The target is bacterial thioredoxin, a small redox protein that reduces disulfide bonds through a pair of active-site cysteines. The site of interest comprises the segment bearing these cysteines and the neighbouring surface, and the binder is an antibody Fv.

Target sequence: MANLTVVNESNYTQEVIESSEPVLVKFWAPWCGPCKMLDPVVETIAEERGDSLKVVALNVDEAPELAAKNGVRGLPTIALFKDGEKVEALAGVQSKGKFDAMLARHA

Starting design: VH: QVQLQESGAGLVKPSETLSLTCGVAGGSIKNDSLSWIRQPPGKGLEWIGEIYGNGHTNYNPSLKSRVTISVDTSKSQFSLKLSSVTAADTAVYYCARGRNPYYPENYFGYWGQGTLVTVSS VL: DIQMTQSPSILSASVGDRVTITCRASQSIGDGLAWYQQKPGKAPTLVIYDASNLQSGVPSRFSGTESGTEFTLTISSLQPDDFATYYCQQSSLFSATFGQGTKLEIK

Structure prediction before any mutation:
């Protein structure tokens, strides 16, 4: 697993809402089998985008109210935030091409 | 083709434990979320709880103290135990799963046919 | 806990009618709602998921809409096969909650 910033109730505002760059939030849980399938894709995106995109992980067991407030009803869910607002989300295991297209739509 | 089938005793005495098993055919349940749902005769549906292939469970808070759900992925089976039953637990019991085993969520796309369990002395 | 309140409890209608069934959530749930159809002696079947998405194999006369915390199932031209009981169901990561049901019966 890449060294993604871990987001929870204590740092969500700073890391996601107040971020000056777009933020890709991976909603996951240790008990979510399909969540692991996304790890290589998310790591590749993080490496390619560098400082232009913040990529973070939120464990829903540790922040259930944040997951609920963001409409997360299944895992994995990957949400893109810009200027403190969730602008799009992709549900389930998705190809890198789908993430690249989402990022392009909100460039 | 996904198929679910409930099995177990149809008659349980008050204060004893209701025990049911659901067999799941048509694919692995390792990545799945599997639920038990019940319906008293002439009444609505009540979600009892769910289990993931790794054994993680979520239970309806109103039933949590009496419910145990377990899974055996090697047999493609999961089970329900409901302790200390009363006549109020008489219901048709369904097992169910979501639409997509690789995106577990609580929309029940596949259901067993249901089995009536009567709690009576 | 989220409560789902359906109305009406019983709806009488004729073949060819346009009918609507309403479900109200006690708090915001986004589009996290499903509709099920159940005929006597049978298991429920999924009709609508994510408030407005038609499950595969369901006739196009069925549709779902949302407005705030209110969700509506519409059958645009009622057919004999549509007389059944309908349930809404709220979905979350940790639970599911059904409405009490609406029996749709022939007038």
């Amino acid at each position: 697993m890449a060294n993604l910033t871990v987001v929870n109730e204590s740092n969500y505002t700073q890391e996601v809402i107040e971020s000056s760059e777009p933020v890709l939030v991976k909603f996951w849980a240790p008990w979510c089998g399909p969540c692991k399938m996304l790890d290589p894709v998310v790591e590749t995106i993080a490496e390619e985008r560098g400082d232009s995109l913040k990529v973070v992980a939120l464990n829903v067991d540790e922040a259930p109210e944040l997951a609920a407030k963001n409409g997360v009803r299944g895992l994995p869910t990957i949400a893109l935030f810009k200027d403190g607002e969730k602008v799009e989300a992709l549900a389930g295991v998705q190809s890198k091409g789908k993430f690249d297209a989402m990022l392009a739509r909100h460039a | 083709q996904v198929q679910l089938q409930e099995s177990g005793a149809g008659l349980v005495k008050p204060s004893e434990t209701l025990s049911l098993t659901c067999g799941v055919a048509g694919g692995s349940i390792k990545n799945d979320s599997l639920s038990w749902i019940r319906q008293p005769p002439g009444k609505g549906l009540e979600w009892i709880g769910e289990i993931y292939g790794n054994g993680h469970t979520n239970y309806n808070p109103s039933l949590k103290s009496r419910v145990t759900i377990s899974v055996d992925t090697s047999k493609s089976q999961f089970s329900l135990k409901l302790s200390s039953v009363t006549a109020a637990d008489t219901a048709v019991y369904y097992c169910a799963r979501g639409r997509n085993p690789y995106y577990p969520e609580n929309y029940f796309g596949y259901w067993g046919q249901g089995t009536l369990v009567t709690v009576s002395s | 806990d989220i409560q789902m309140t359906q109305s009406p409890s019983i709806l009488s209608a004729s073949v060819g009618d346009r009918v609507t069934i309403t479900c109200r959530a006690s708090q915001s749930i986004g589009d996290g709602l499903a509709w099920y159809q159940q005929k006597p002696g049978k298991a429920p079947t999924l009709v609508i998921y994510d408030a407005s998405n038609l499950q595969s194999g369901v006739p196009s006369r069925f549709s779902g809409t949302e407005s705030g915390t209110e969700f509506t199932l519409t059958i645009s031209s009622l057919q004999p096969d549509d007389f059944a009981t309908y349930y809404c169901q709220q979905s979350s990561l940790f639970s599911a909650t059904f409405g009490q049901g609406t029996k749709l019966e022939i007038k």

Heavy- and light-chain residues carry the prefixes H: and L:, target residues carry none, and numbering is sequential along each chain. All structures and binding outcomes described here are computed predictions rather than measurements.

Much of the site lies in loops, which supply W31 and C32, V60 and D61, the stretch from V72 to P76, and G92 and V93. Helices add G33, P34, M37, P64 and A67, and strands add T77 and A91. Each variant is made from and compared with the working design, initially the starting Fv, and its substitutions are carried forward only if predicted binding improves.

The first variant is H:N54W+H:H56W+H:Y103V. H:N54 and H:H56 both rest against W31, while H:Y103 lies across G74, L75, A91 and G92. This variant is predicted to bind far worse. It cannot be placed on the target with confidence, so its contacts are unknown. Crowding around W31 and loss of the broad tyrosine ring are both plausible causes, but their effects cannot be separated.

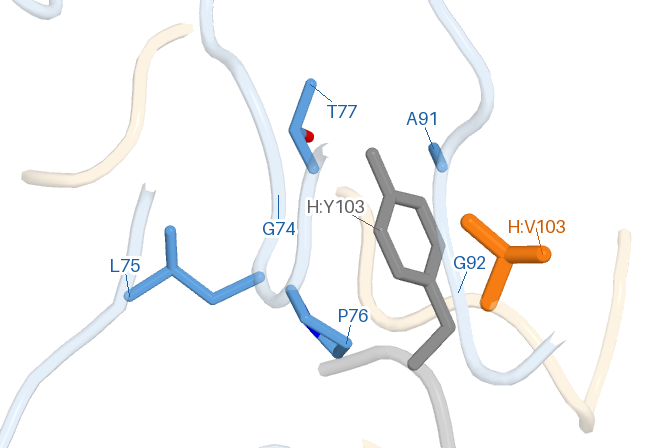
H:Y103V, with the old side chain in gray, the new one in orange, and target residues including G74, L75, A91 and G92 in blue. Only one of the repeated predictions is pictured each time, with dashes for its possible hydrogen bonds; the text counts only contacts that most of the models share.

L:L93M replaces a CDR-L3 leucine that sits against V60, V72, R73, G74 and L75. Modelling suggests poorer binding. The methionine still touches V60, V72 and L75 and makes a main-chain hydrogen bond with R73, but no longer packs against R73 or G74. A flexible, unbranched side chain may fill this patch less well than leucine.

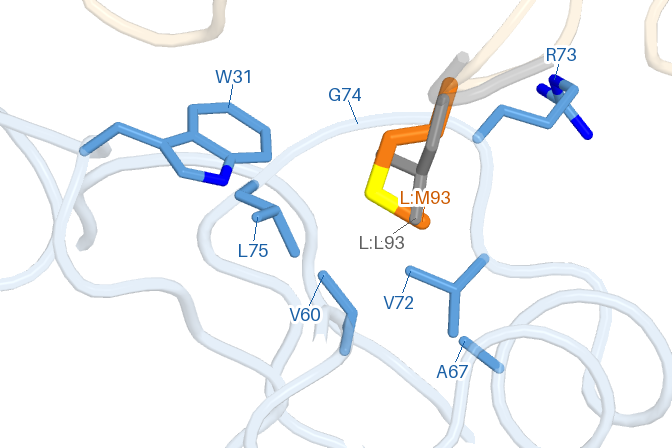
L:L93M among target residues V60, V72, R73, G74 and L75.

H:H56W+H:Y102W enlarges the histidine beside W31 and the tyrosine that touches M37. Predicted engagement is greatly reduced relative to the working design, and no reliable pose emerges. Either indole might be too large for its surroundings.

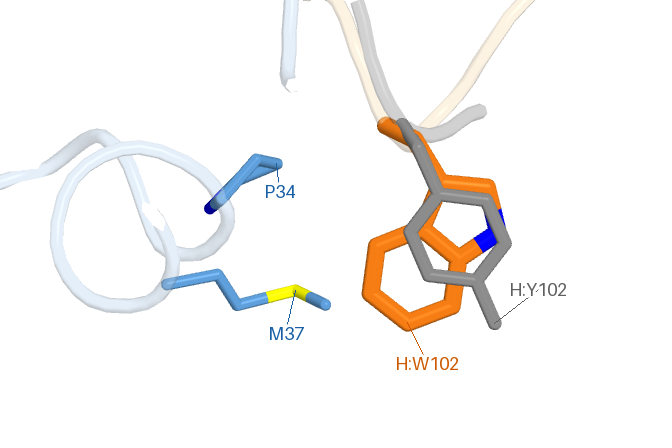
H:Y102W near target residues P34 and M37.

H:Y52K exchanges a CDR-H2 ring lying against W31 for a long, charged side chain. The variant is expected to bind about as well as the working design and is not retained. The lysine also rests on W31, although H:Y102 loses contact with M37. Its methylene groups probably stand in for the ring.

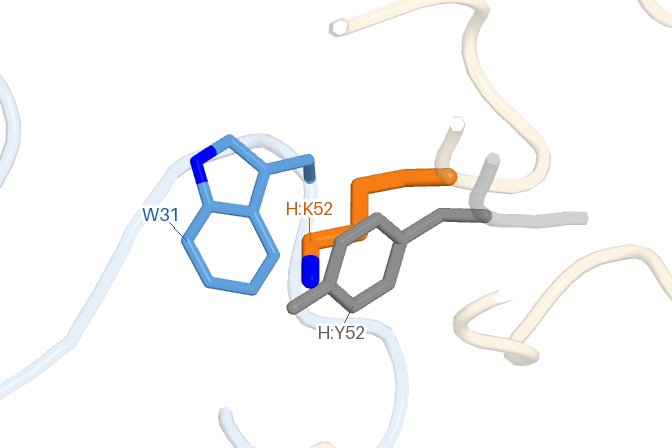
H:Y52K beside target residue W31.

L:L93Y introduces an aromatic ring where leucine meets V60 and the stretch from V72 to L75. The calculation points to much poorer binding and yields no dependable placement. Tyrosine may be hard to accommodate within the interface as it stands, though there are no contacts to confirm this.

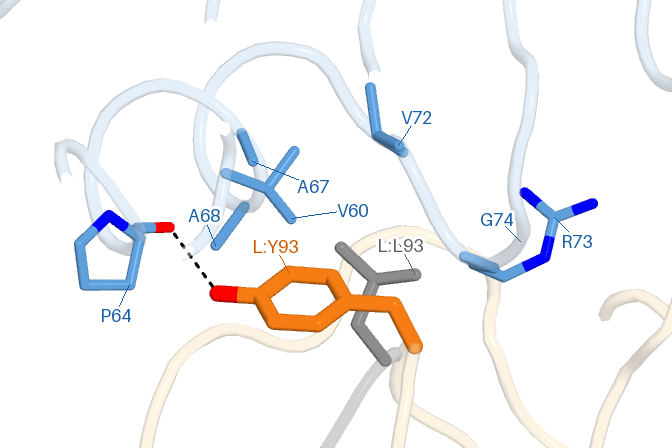
L:L93Y with target residues V60, P64, A67, V72 and R73.

H:K30I alters a CDR-H1 residue that has no stable contact with the target. Computed engagement is comparable to that of the working design, which keeps its lysine. The isoleucine makes no lasting contact either, which probably explains the indifference.

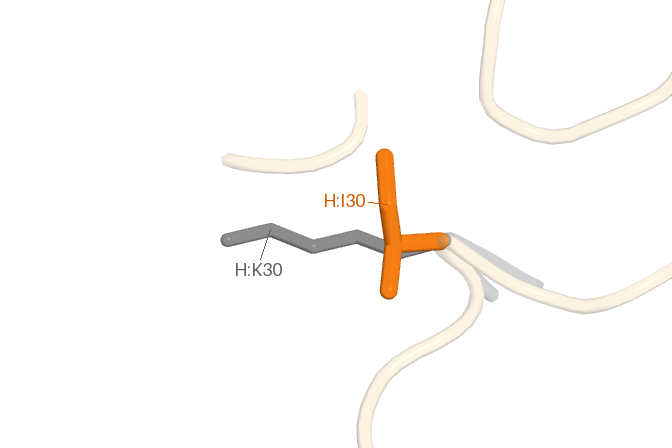
H:K30I, with no target residue near enough to be drawn.

H:H56W+L:F94N changes the histidine next to W31 and the phenylalanine that covers V60 and P64. The variant is predicted to bind far worse, and its position on the target is uncertain. Loss of the phenyl ring could contribute. H:H56W has now appeared in three heavily penalized variants, which casts suspicion on it, although none tests it alone.

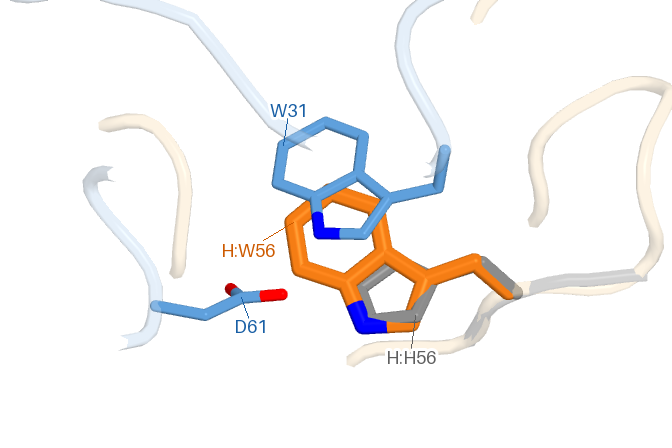
H:H56W near target residues W31 and D61, with the variant superimposed on the earlier design's pose.

L:S92K+L:L93Y replaces a serine that only grazes R73, together with the leucine on V60 and V72 to L75. Modelling again suggests much poorer binding, with no trustworthy pose. The lysine might repel R73, but L:L93Y alone already produces a large loss in this background.

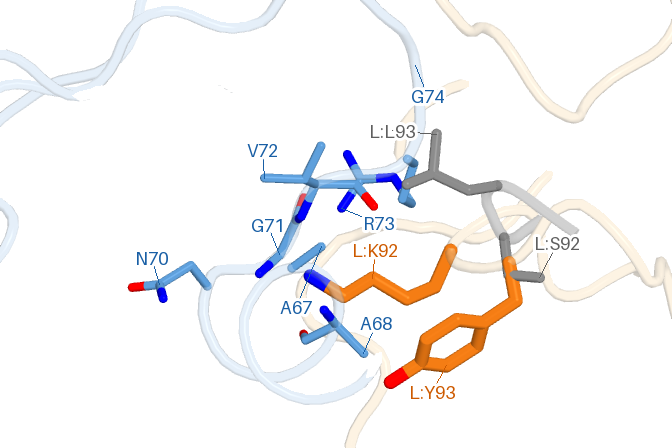
L:S92K+L:L93Y near target residues A67, N70, V72 and R73, with the variant superimposed on the earlier design's pose.

H:N54T+L:F94Y modifies the asparagine against W31 and the phenylalanine against V60 and P64. Predicted engagement improves, and this variant becomes the working design. H:T54 keeps the contact with W31 and hydrogen bonds to its backbone, while L:Y94 forms hydrogen bonds with D61 and the backbone of V60. Both new hydroxyl-bearing residues appear to find polar partners with little added bulk, but neither can be credited individually.

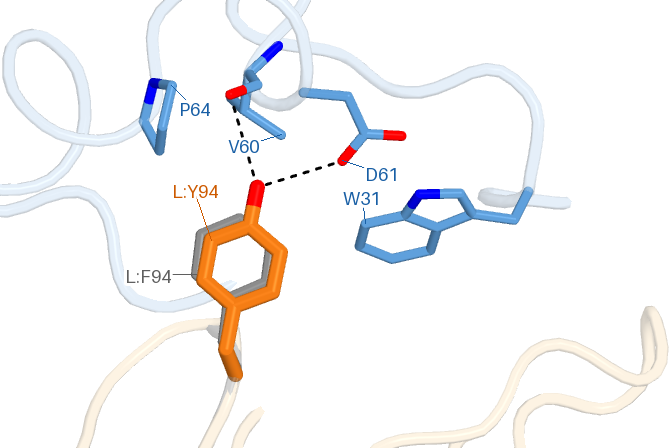
L:F94Y with target residues W31, V60, D61 and P64.

H:L34W+H:T54S+H:Y107A changes a leucine without steady target contact, the threonine bonded to W31, and a tyrosine that brushes R73. The variant is expected to bind worse. H:S54 loses the hydrogen bond and scarcely reaches W31, and neither H:W34 nor H:A107 engages the target, although H:Y102 gains packing and a main-chain hydrogen bond with V93. The threonine methyl group may help to seat that residue, or the other substitutions may disturb the support for the loops.

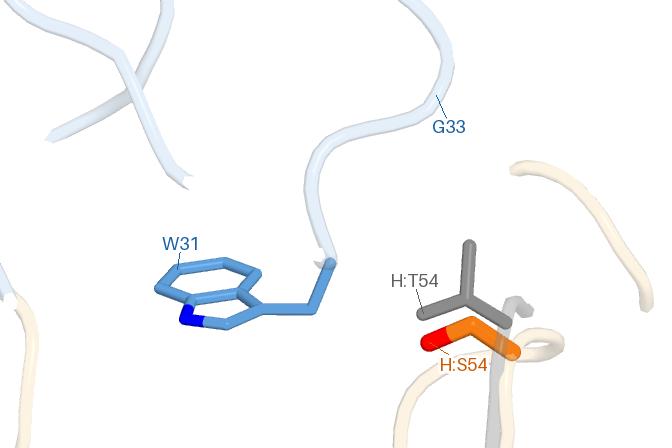
H:T54S beside target residues W31 and G33.

H:N31F+L:D31Y places aromatic rings at an asparagine touching P34 and an aspartate that forms a salt bridge with R73. The calculation indicates poorer binding. H:F31 spreads over G33, P34 and M37, whereas L:Y31 makes only glancing contact with R73. Loss of the charge pair probably outweighs the added packing, though the two changes are not tested separately.

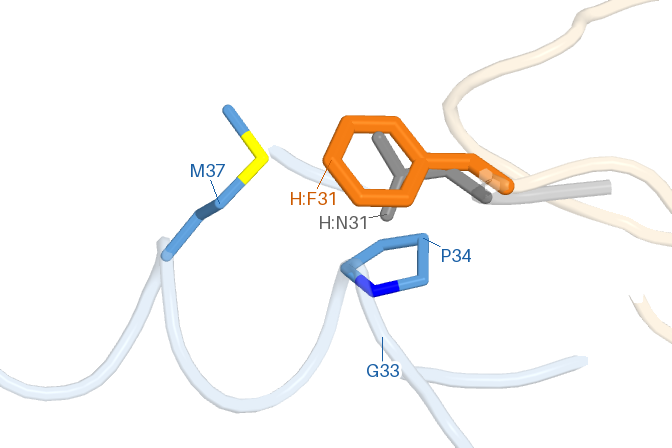
H:N31F with target residues G33, P34 and M37.

H:P104I replaces the CDR-H3 proline that rests on P34. Modelled engagement improves, and the substitution joins the working design. The isoleucine packs against C32 as well as P34 and forms a main-chain hydrogen bond with L75. Nearby, H:Y102 gains packing and a main-chain hydrogen bond with V93, and H:Y103 bonds to the backbone of G74. Proline lacks an amide hydrogen and restricts the backbone, so replacing it plausibly lets the loop pair with the target's exposed main chain while keeping a nonpolar side chain at the active site.

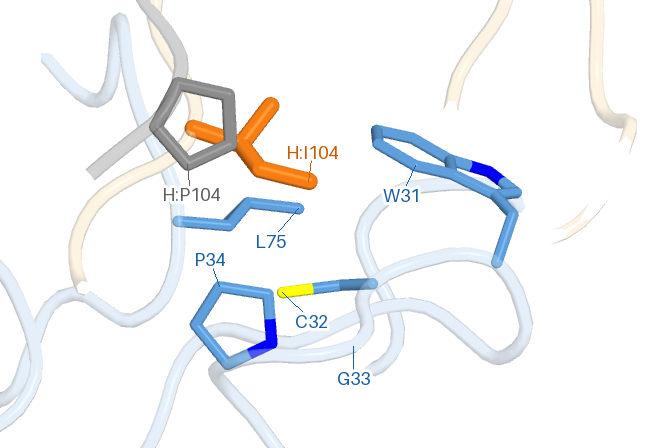
H:P104I among target residues W31, C32, P34 and L75.

H:N31W+H:Y107D alters the asparagine, which now touches G33 and P34, and the tyrosine at the fringe of R73. The variant is predicted to bind about the same and is set aside. H:W31 extends to M37, and H:D107 has no persistent contact. Elsewhere, H:E105 gains a salt bridge with R73 and L:L93 loses V72. These changes may offset one another, or simply matter little.

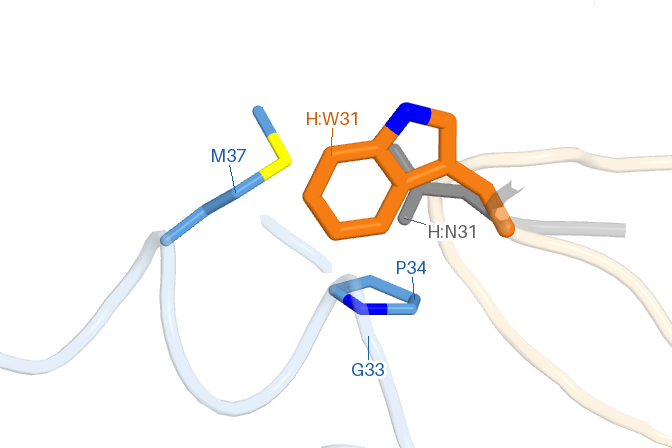
H:N31W with target residues G33, P34 and M37.

L:L93Y is next made in the current working design, where the leucine still meets V60 and V72 to L75. Modelling suggests essentially unchanged binding, so leucine stays. The tyrosine preserves those contacts, reaches W31 and makes a main-chain hydrogen bond with R73, while H:I104 also gains W31. However, L:Y94 loses its hydrogen bonds to V60 and D61, and H:N31 leaves P34. The substitutions adopted since the earlier test apparently let the interface absorb the larger ring, at some cost to its neighbours.

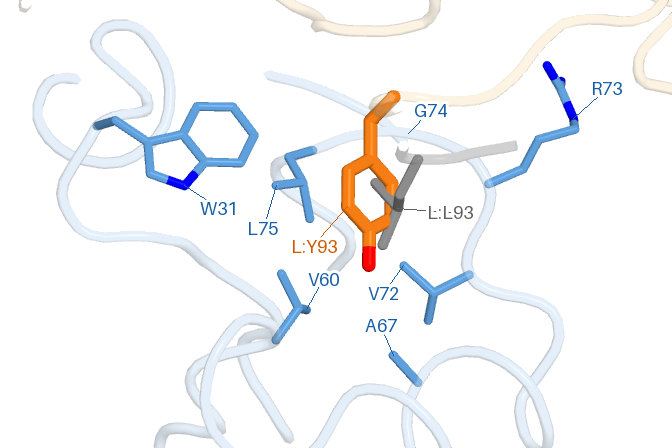
L:L93Y among target residues W31, V60, V72, R73 and L75.

H:I29N+L:S91H changes an isoleucine with no regular target contact and a serine that just reaches R73. Predicted engagement is reduced. H:N29 remains out of steady contact, L:H91 still only grazes R73, and H:I104 gains packing against W31. These contacts do not explain the loss.

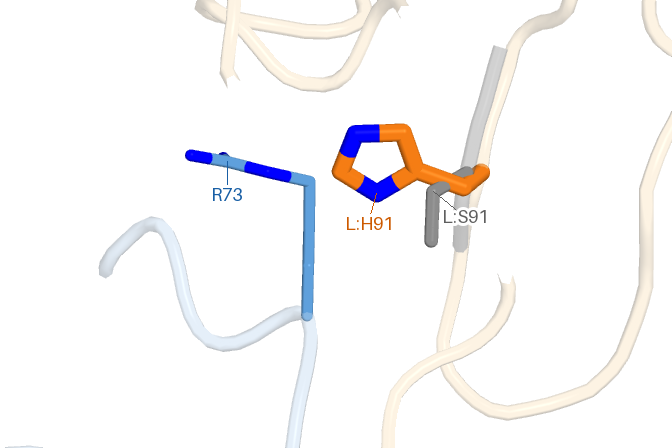
L:S91H beside target residue R73.

H:I29N+H:N31Y+H:S33P changes three CDR-H1 residues, of which only H:N31 consistently touches the target, at G33 and P34. The variant is predicted to bind better and becomes the working design. None of the new residues makes a stable target contact, and H:T54 no longer packs against W31, so the contacts do not account for the gain. A change in the shape or rigidity of the loop is possible, but cannot be assigned to any one substitution.

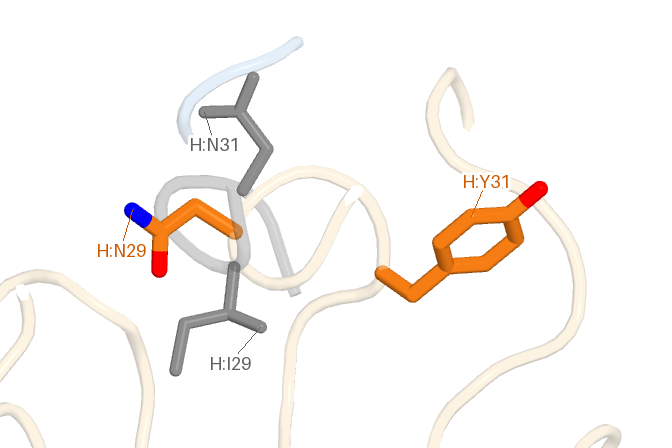
H:I29N+H:N31Y, with the old binder superimposed on the new pose and no target residue near enough to be drawn.

This is the best design overall, differing from the start by H:I29N+H:N31Y+H:S33P+H:N54T+H:P104I+L:F94Y. It is predicted to bind far better than the starting Fv, and its interface is modelled with confidence.

Final design: VH: QVQLQESGAGLVKPSETLSLTCGVAGGSNKYDPLSWIRQPPGKGLEWIGEIYGTGHTNYNPSLKSRVTISVDTSKSQFSLKLSSVTAADTAVYYCARGRNPYYIENYFGYWGQGTLVTVSS VL: DIQMTQSPSILSASVGDRVTITCRASQSIGDGLAWYQQKPGKAPTLVIYDASNLQSGVPSRFSGTESGTEFTLTISSLQPDDFATYYCQQSSLYSATFGQGTKLEIK

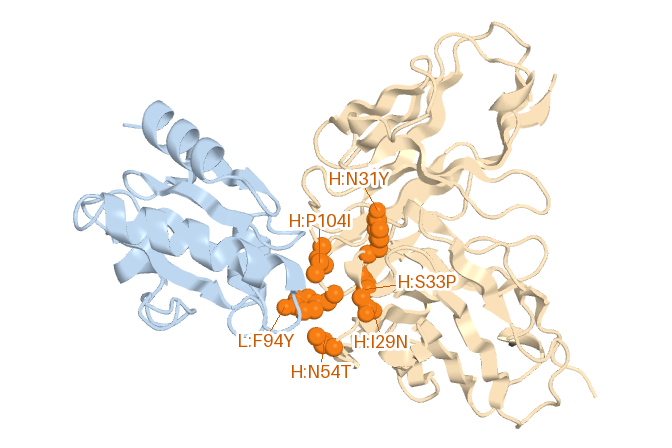
The final complex, with the target in pale blue, the binder in pale orange and the side chains that differ from the start as orange spheres.

Taken together, the predictions favor a binder that covers the nonpolar surface around the active site and hydrogen bonds to the backbone beside it. In CDR-H3, they prefer a hydrophobic residue with a free backbone amide, as in H:I104, which meets C32 and P34 and pairs with L75. Next to it, H:Y102 covers M37 and V93 and H:Y103 spans G74, L75, A91 and G92, although neither tyrosine is varied alone. W31 is held by H:H56, which also hydrogen bonds to it, and by H:Y52, where lysine is tolerated. On the light chain, the favored arrangement has the branched aliphatic L:L93 against V60 and V72 to L75, the hydroxyl-bearing L:Y94 at V60 and D61, and the acidic L:D31 opposite R73.

The predictions disfavor combinations that replace H:H56 with tryptophan or remove the charge of L:D31. They also disfavor methionine in place of L:L93, where tyrosine is at best neutral and depends strongly on the surrounding design. Extra aromatic contact from CDR-H1 to G33, P34 and M37 brings no predicted gain in the combinations tested, whereas the preferred changes to that loop make no steady contact with the target at all.